# Recognising a polar surface on a cubilin CUB domain

The target, a CUB domain of human cubilin, presents loops rich in carboxylates, histidines and arginines beside a small aromatic patch on its strands. Water already solvates such polar groups well, so an antibody Fv must replace the hydrogen bonds it displaces while accommodating charges of both signs. Every structure and binding effect described here is computed rather than measured.

Target sequence: CGESLSGINGSFSYRSPDVGYVHDVNCFWVIKTEMGKVLRITFTFFRLESMDNCPHEFLQVYDGDSSSAFQLGRFCGSSLPHELLSSDNALYFHLYSEHLRNGRGFTVRWETQ

Starting Fv: VH: QVQLQQSGPGLVKPSGTLSLTCAVSGASVSDIGIWSWVRQSPGRGLEWIGGIFHGESTNYSPSLKSRVTMSVDQPKNQFSLHLTSVTAADTAVYYCARFKRRNPYWGQGTLVTVSS VL: DIQLTQSPSSLSVSVGDRVTITCRASQAIEDYLAWYQQKPGKAPKLLLYAADILQSGVPSRFSGSGSGTDFTLTISSLQPEDFATYYCQHYSSTYFFGGGTKVEIK

Structure prediction before any mutation:
């Protein structure tokens, strides 16, 4: 699960299965735009497990093209995360869940600046 | 396979500092997991002391947080517990653990005795 | 803080008996509850998570039920290797344990 995405703008989303649950979810996305430009992302849907510090289920966003990049934030719960800006031309996303229930997911839109 | 190996002194003087280290193999201490310390004394059962969440942030048991610190040594792939101002009530078997909802891993346990 | 109260604190039972252990949370915790087994000199072993889901390799004689505040661990027919102490645990941003239930041979 996950994909490599490129372009000036676009969107991607993830949705859990309609019924039941999935164990040990690890999905990865990377967005790249033109060299010398930055990414602005917004969320239009977001629903993950609501817990302080997001211990078991989260979307982690990194400022770069891999999980070794600076961590911009770890998000869970059902409130939309705030808008994020990259420092360079890439963002990396890690969806982690130990027990992903139905009705979970998110939608990301990106624009180049 | 993840393995946790504990080290540290088994005897600490009252008012001193209890210090333990947990060496991780088969995973990075920066990996997903709640890198925790748990202790067990007679009559008190298992007591979660605190944890390092996914190699980054910490949370400590409210009853102990004024005396506890935990840290990660990423080059050595280890995480550590420091508990200050110890008394006889801190005598216990101490475990390190990587908690997850499924497939937790535990260290072998270390008896630490607080005695003059 | 979530407090977990286990009962009973100990049981005297025979091989083949049905064993029921309860865990009550001080406030609703949905199904974020695990059950552990611990034998003397050993680290605890996870039996169940999400209140009623067996960890891989755990015999089917172990089962769990409950949600919210009242949870139960059941051993349908006790085996000799089941004499141990059992702990419930709430897992969230903290990982607090119940007080334990010692299951002993009668």
């Amino acid at each position: 699960c996950g994909e490599s995405l490129s372009g000036i703008n676009g969107s991607f989303s993830y949705r859990s299965p309609d019924v039941g649950y999935v164990h040990d979810v690890n999905c990865f996305w990377v967005i790249k735009t033109e060299m010398g430009k930055v990414l602005r992302i917004t969320f239009t849907f977001f629903r993950l497990e609501s817990m302080d510090n997001c211990p078991h289920e989260f979307l982690q966003v990194y400022d770069g093209d891999s999980s070794s990049a600076f961590q911009l934030g770890r998000f869970c719960g059902s409130s939309l995360p705030h808008e994020l800006l990259s420092s360079d031309n890439a963002l990396y996303f890690h969806l982690y869940s130990e027990h992903l229930r139905n009705g979970r997911g998110f939608t990301v839109r990106w624009e180049t600046q | 396979q993840v393995q946790l190996q504990q080290s540290g002194p088994g005897l600490v003087k009252p008012s001193g500092t209890l210090s333990l280290t947990c060496a991780v193999s088969g995973a990075s201490v920066s990996d997903i997991g709640i890198w925790s310390w748990v202790r067990q004394s007679p009559g008190r059962g298992l007591e979660w002391i605190g944890g390092i969440f996914h190699g980054e942030s910490t949370n400590y048991s409210p009853s102990l947080k004024s005396r506890v610190t935990m840290s990660v040594d990423q080059p050595k792939n280890q995480f550590s517990l420091h508990l200050t101002s110890v008394t006889a009530a801190d005598t216990a078997v101490y475990y390190c653990a990587r908690f997850k909802r499924r497939n937790p891993y535990w260290g072998q346990g270390t008896l630490v005795t607080v005695s003059s | 803080d979530i407090q977990l109260t286990q009962s009973p604190s100990s049981l005297s039972v025979s091989v083949g008996d049905r064993v029921t252990i309860t865990c009550r949370a001080s406030q609703a915790i949905e199904d974020y509850l695990a059950w552990y087994q611990q034998k003397p000199g050993k680290a605890p072993k996870l039996l169940l998570y999400a209140a009623d889901i067996l960890q891989s390799g755990v015999p089917s004689r172990f089962s769990g039920s409950g949600s919210g505040t009242d949870f139960t661990l059941t051993i349908s027919s006790l085996q000799p290797e089941d004499f141990a102490t059992y702990y419930c645990q709430h897992y969230s941003s903290t990982y607090f344990f119940g007080g334990g239930t010692k299951v002993e041979i009668k």

Numbering runs sequentially along each chain and follows no antibody scheme. Antibody residues are labelled heavy-chain or light-chain; all others belong to the target. Each variant is compared with the parent sequence, the best design so far, and its substitutions are carried forward only if it improves on that parent.

## 1. Heavy-chain Arg101Gln and light-chain Tyr91Thr

Heavy-chain Arg101, in CDR-H3, forms a salt bridge with Glu49, hydrogen-bonds to His56 and lies against Glu98 and His99. Light-chain Tyr91, in CDR-L3, also touches His56. The pair of substitutions is predicted to be tolerated, without gain. Glutamine retains contact with His56 and Glu98, while threonine makes a backbone hydrogen bond to His56. The salt bridge appears dispensable, although the changes could offset each other.

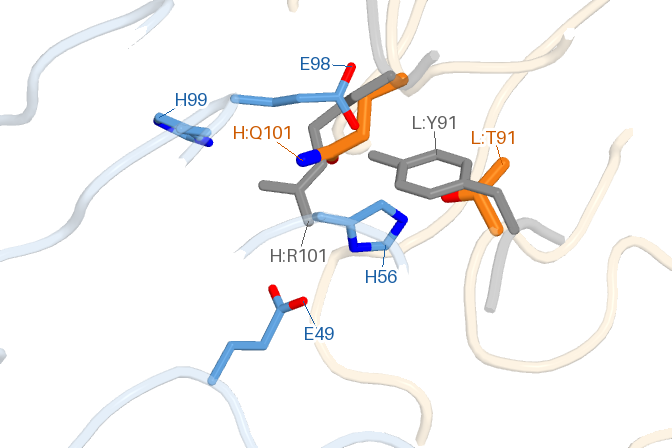
Heavy-chain Arg101Gln and light-chain Tyr91Thr, with old side chains gray, new ones orange, and target Glu49, His56, Glu98 and His99 blue. Only one of the repeated predictions is pictured each time, with dashes for its possible hydrogen bonds; the discussion ignores those that don't recur across predictions.

## 2. Heavy-chain Ile32Asn

This CDR-H1 isoleucine rests on the strand residues Phe58 and Tyr96. With asparagine, predicted affinity is essentially unchanged. The amide touches Tyr96 but leaves Phe58, suggesting that a similarly sized polar residue can stand in for the hydrocarbon.

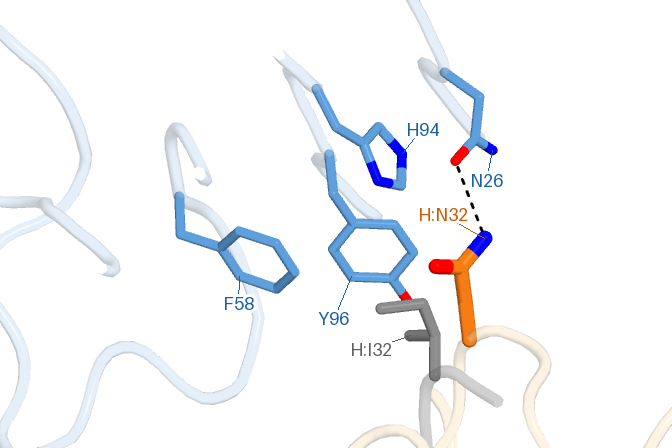
Heavy-chain Ile32Asn beside target Phe58, His94 and Tyr96.

## 3. Light-chain Asp31Ser

The aspartate, in CDR-L1, forms a salt bridge with target Arg101. Replacing it with serine is predicted to be damaging. Serine makes no lasting target contact, so the cost probably comes from depriving that arginine of its partner.

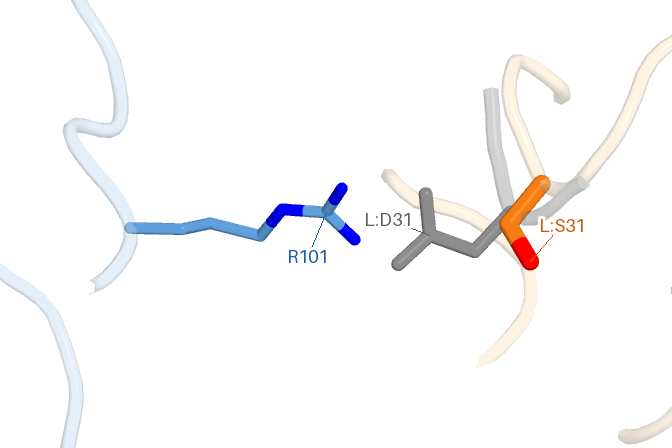
Light-chain Asp31Ser beside target Arg101.

## 4. Light-chain Tyr91Glu

Glutamate replaces the ring that leans on His56. The modelled interface improves, and this variant becomes the parent sequence. The new residue makes a backbone hydrogen bond to His56, light-chain Tyr32 meets the same histidine, and heavy-chain Ser57 bonds to Asn53. Meanwhile, heavy-chain Arg101 loses its bonds to Glu49 and His56. The threonine-containing variant gains the same contacts without benefit, so these alone do not explain the improvement.

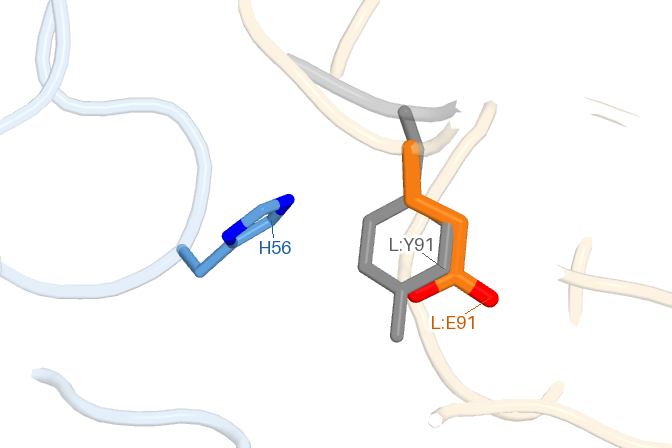
Light-chain Tyr91Glu beside target His56.

## 5. Heavy-chain Ser57Asn and light-chain Tyr32His

The CDR-H2 serine hydrogen-bonds to Asn53; the CDR-L1 tyrosine bonds to Glu49 and covers Met51 and His56. When both are replaced, predicted affinity falls. Asparagine only grazes Asn53 and Arg74. Histidine keeps Glu49 and Met51 but loses His56, and light-chain Asp31 now sits near the like-charged Glu49. Either substitution could be responsible.

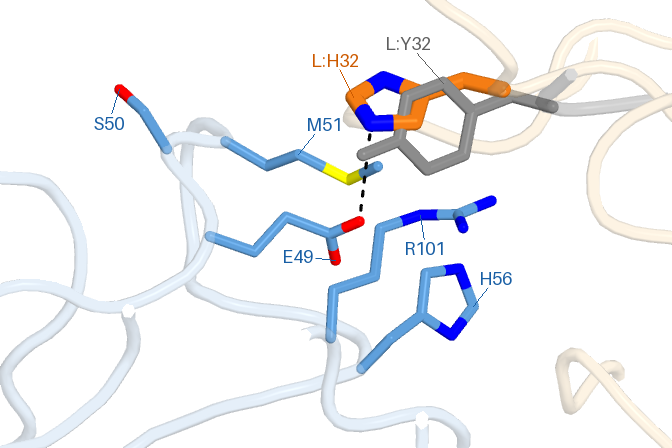
Light-chain Tyr32His among target Glu49, Met51, His56 and Arg101.

## 6. Heavy-chain Arg102Gly

This CDR-H3 arginine lies against His23 and pairs with Asp24. Removing its side chain leaves the modelled interaction about as strong as before. Glycine has no persistent contact, but heavy-chain Lys100 takes over Asp24, and heavy-chain Arg101 regains its bonds to Glu49 and His56. These neighbouring cations plausibly compensate.

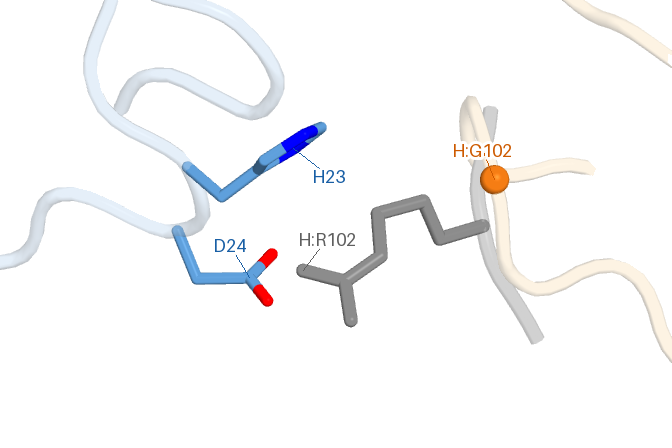
Heavy-chain Arg102Gly beside target His23 and Asp24.

## 7. Light-chain Ile53Asp and Ser93Asp

The CDR-L2 isoleucine merely brushes His23 and His99, while the CDR-L3 serine touches Asp52. The double substitution is predicted to be advantageous and enters the parent sequence. Light-chain Asp53 hydrogen-bonds to Tyr21, whereas light-chain Asp93 brings its charge close to target Asp52. The new bond may outweigh that repulsion, but neither substitution is tested alone.

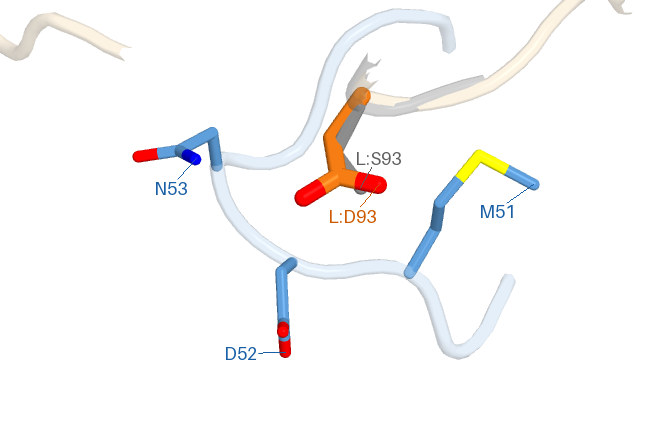
Light-chain Ser93Asp beside target Met51, Asp52 and Asn53.

## 8. Heavy-chain Arg101Trp

In the current parent, this arginine touches His56 and Glu98, makes a backbone hydrogen bond to Glu98, and lies near the positive charge of target Arg101. Tryptophan is predicted to be tolerated but offers no advantage. It preserves the His56 and Glu98 contacts, hydrogen-bonds to His56 and reaches His99. The position seems not to require a charge.

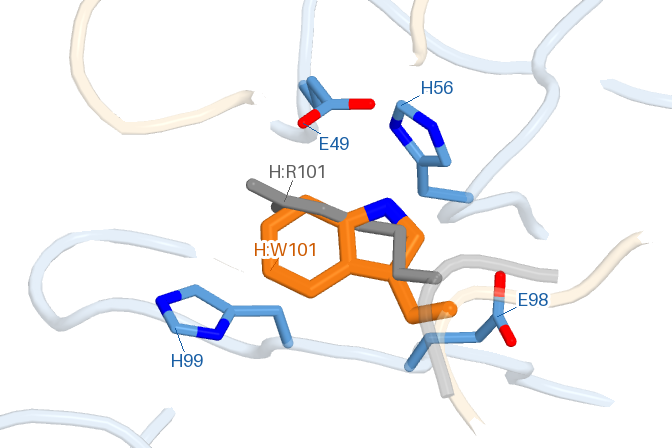
Heavy-chain Arg101Trp among target Glu49, His56, Glu98 and His99.

## 9. Heavy-chain Arg101Trp and light-chain Asp31Tyr

Tryptophan again replaces the arginine beside His56 and Glu98, and tyrosine replaces the aspartate paired with target Arg101. Predicted affinity holds level. Tryptophan behaves as before, while tyrosine lies against His99 and target Arg101 and hydrogen-bonds to the latter. A ring and a hydroxyl can apparently replace the ion pair, where serine cannot.

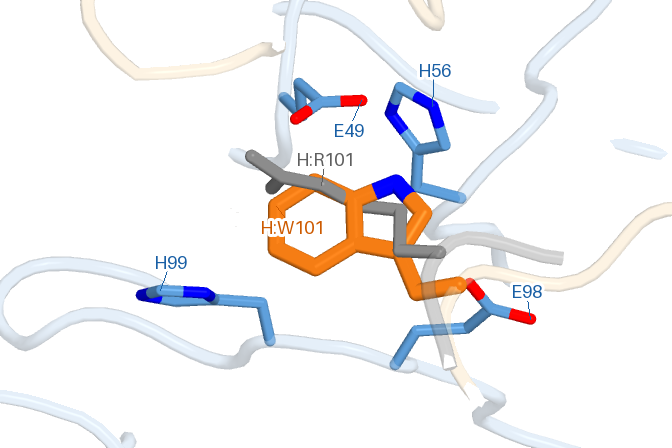
Heavy-chain Arg101Trp in the double variant, with target Glu49, His56, Glu98 and His99.

## 10. Heavy-chain Ser57Thr

Threonine adds a methyl group to the side chain that hydrogen-bonds to Asn53. The modelled interface neither improves nor deteriorates. Only a glancing contact with Asn53 remains, which suggests that this bond contributes little.

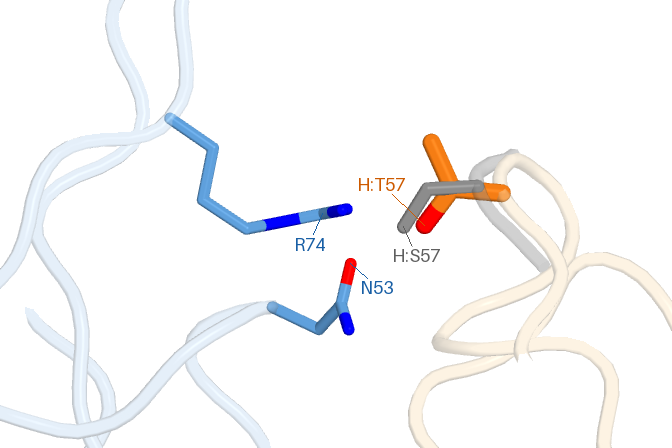
Heavy-chain Ser57Thr beside target Asn53 and Arg74.

## 11. Heavy-chain Arg101Trp and light-chain Tyr32Ser

The arginine touching His56 and Glu98 is exchanged together with the tyrosine that spans Glu49, Met51 and His56. The modelled interaction gets weaker. Serine abandons the tyrosine's contacts and scarcely reaches target Arg101, and new hydrogen bonds elsewhere do not make up the difference. Since tryptophan alone is neutral, loss of the tyrosine is the likely cause.

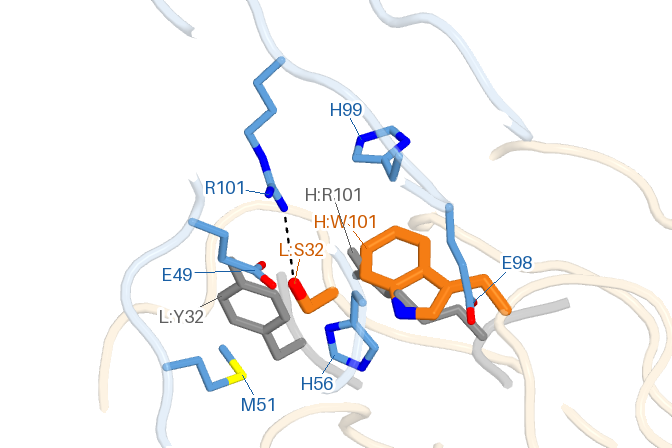
Heavy-chain Arg101Trp and light-chain Tyr32Ser among target Glu49, Met51, His56, Glu98, His99 and Arg101.

## 12. Heavy-chain Phe53Tyr and Arg101Phe

The CDR-H2 phenylalanine rests on Asn53 and Pro55 and makes a backbone hydrogen bond to Arg74; the CDR-H3 arginine adjoins His56 and Glu98. Together the substitutions are predicted to be tolerated, and the parent stands. Tyrosine keeps the packing without the Arg74 bond, and the new phenylalanine covers His56, Glu98 and His99. Largely conserved packing may explain the even result.

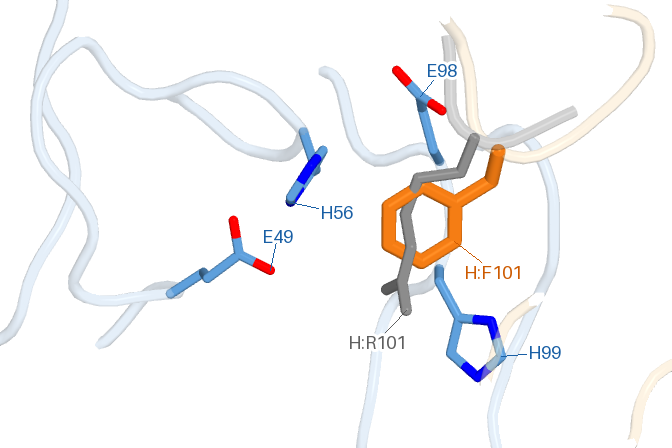
Heavy-chain Arg101Phe among target Glu49, His56, Glu98 and His99.

## 13. Light-chain Tyr49Ser

This framework tyrosine, hydrogen-bonded to His23 in the starting design, now only skims it. With serine, predicted affinity rises, and the substitution is kept. Serine itself has no stable target contact, but light-chain Asp53 bonds to His23, light-chain Ala50 meets His99, and heavy-chain Arg101 pairs with Glu49. Removing the ring may let these neighbours settle closer, although heavy-chain Arg102 loses its salt bridge to Asp24 and light-chain Tyr32 loses its Glu49 bond and His56 contact.

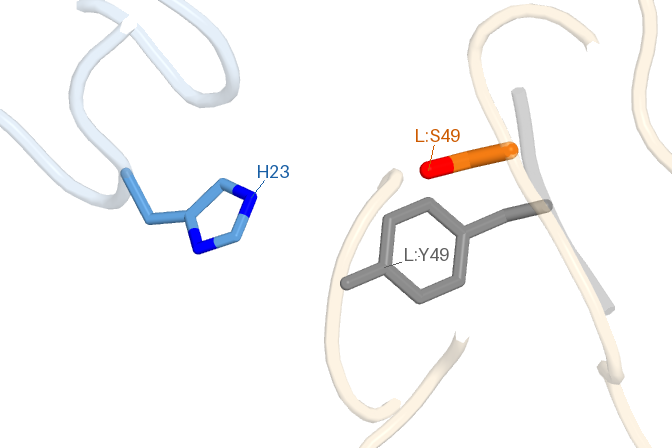
Light-chain Tyr49Ser beside target His23.

## 14. Light-chain Asp53Phe and Ser92Asn

The aspartate now hydrogen-bonds to Tyr21, His23 and His99, and the CDR-L3 serine touches Met51. On replacing both, the modelled interface deteriorates. Phenylalanine lies against the histidines but cannot reproduce the bonds, while asparagine still meets Met51. The lost polar network is the likelier explanation, though the substitutions are not separated.

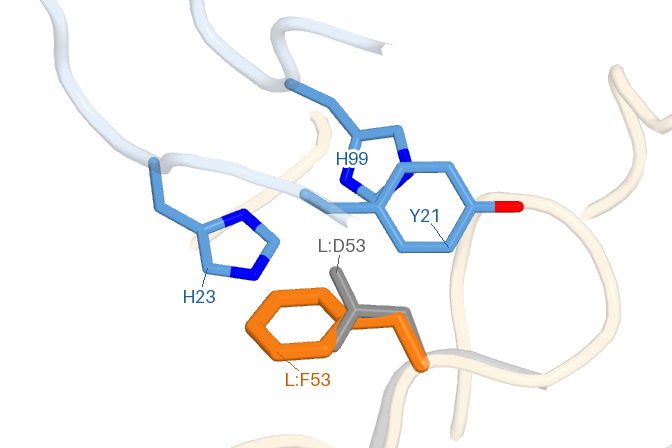
Light-chain Asp53Phe among target Tyr21, His23 and His99.

## 15. Heavy-chain Ile32Tyr

A larger, aromatic side chain replaces the isoleucine on Phe58 and Tyr96. The change is predicted to be damaging. Tyrosine keeps those partners and adds hydrogen bonds to Tyr62 and His94, so the contacts do not account for the loss. Crowding or the cost of desolvating polar groups may contribute.

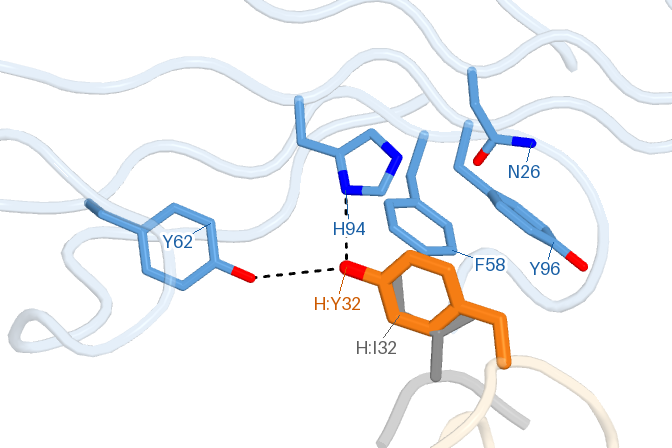
Heavy-chain Ile32Tyr among target Phe58, Tyr62, His94 and Tyr96.

## 16. Heavy-chain Ile34Thr and Arg101Ile

The CDR-H1 isoleucine touches Pro55, while the arginine pairs with Glu49 and lies along His56 and Glu98. The modelled interaction gets stronger, and both substitutions are retained. Threonine hardly reaches Pro55. The new isoleucine covers His56, Glu98 and His99 and keeps the backbone bond to Glu98, and light-chain Tyr32 gains a hydrogen bond to Arg104. Compact, uncharged packing may suit this site, but other uncharged replacements for the arginine bring no gain, so credit belongs to the pair.

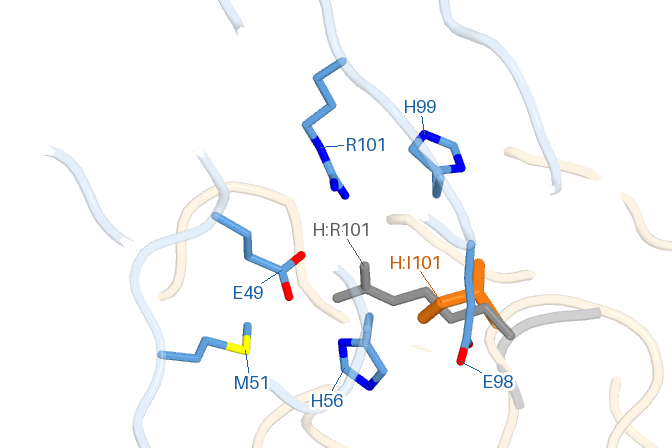
Heavy-chain Arg101Ile among target Glu49, His56, Glu98, His99 and Arg101.

## The resulting design and what the site favors

Variant 16 is the best design overall, with a confidently modelled interface and a large predicted improvement over the start. It carries heavy-chain Ile34Thr and Arg101Ile, and light-chain Tyr49Ser, Ile53Asp, Tyr91Glu and Ser93Asp.

Final Fv: VH: QVQLQQSGPGLVKPSGTLSLTCAVSGASVSDIGTWSWVRQSPGRGLEWIGGIFHGESTNYSPSLKSRVTMSVDQPKNQFSLHLTSVTAADTAVYYCARFKIRNPYWGQGTLVTVSS VL: DIQLTQSPSSLSVSVGDRVTITCRASQAIEDYLAWYQQKPGKAPKLLLSAADDLQSGVPSRFSGSGSGTDFTLTISSLQPEDFATYYCQHESDTYFFGGGTKVEIK

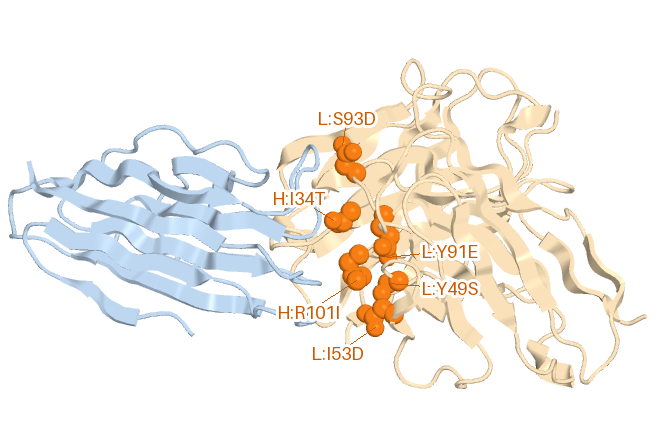
The final complex, with the target pale blue, the antibody pale orange and side chains that differ from the start as orange spheres.

On the light chain, the predictions favor tyrosine at position 32 over Glu49 and Met51, and aspartate or tyrosine at 31 to engage target Arg101. They also favor a small residue at light-chain 49, glutamate at 91 and, on the evidence of paired substitutions, a carboxylate at 53 facing Tyr21 and His23.

On the heavy chain, they favor a medium-sized residue at position 32 against the aromatic patch. Heavy-chain 101 needs no positive charge, but every residue tried there contacts His56 and keeps the backbone bond to Glu98; the best model combines isoleucine there with heavy-chain Thr34. Heavy-chain Phe53, His54 and Glu56 hold the region around Pro55 and Arg74, although the latter two are never varied.

The predictions argue against shrinking light-chain Tyr32, leaving target Arg101 unpartnered or putting tyrosine at heavy-chain 32, and probably against a nonpolar ring at light-chain 53.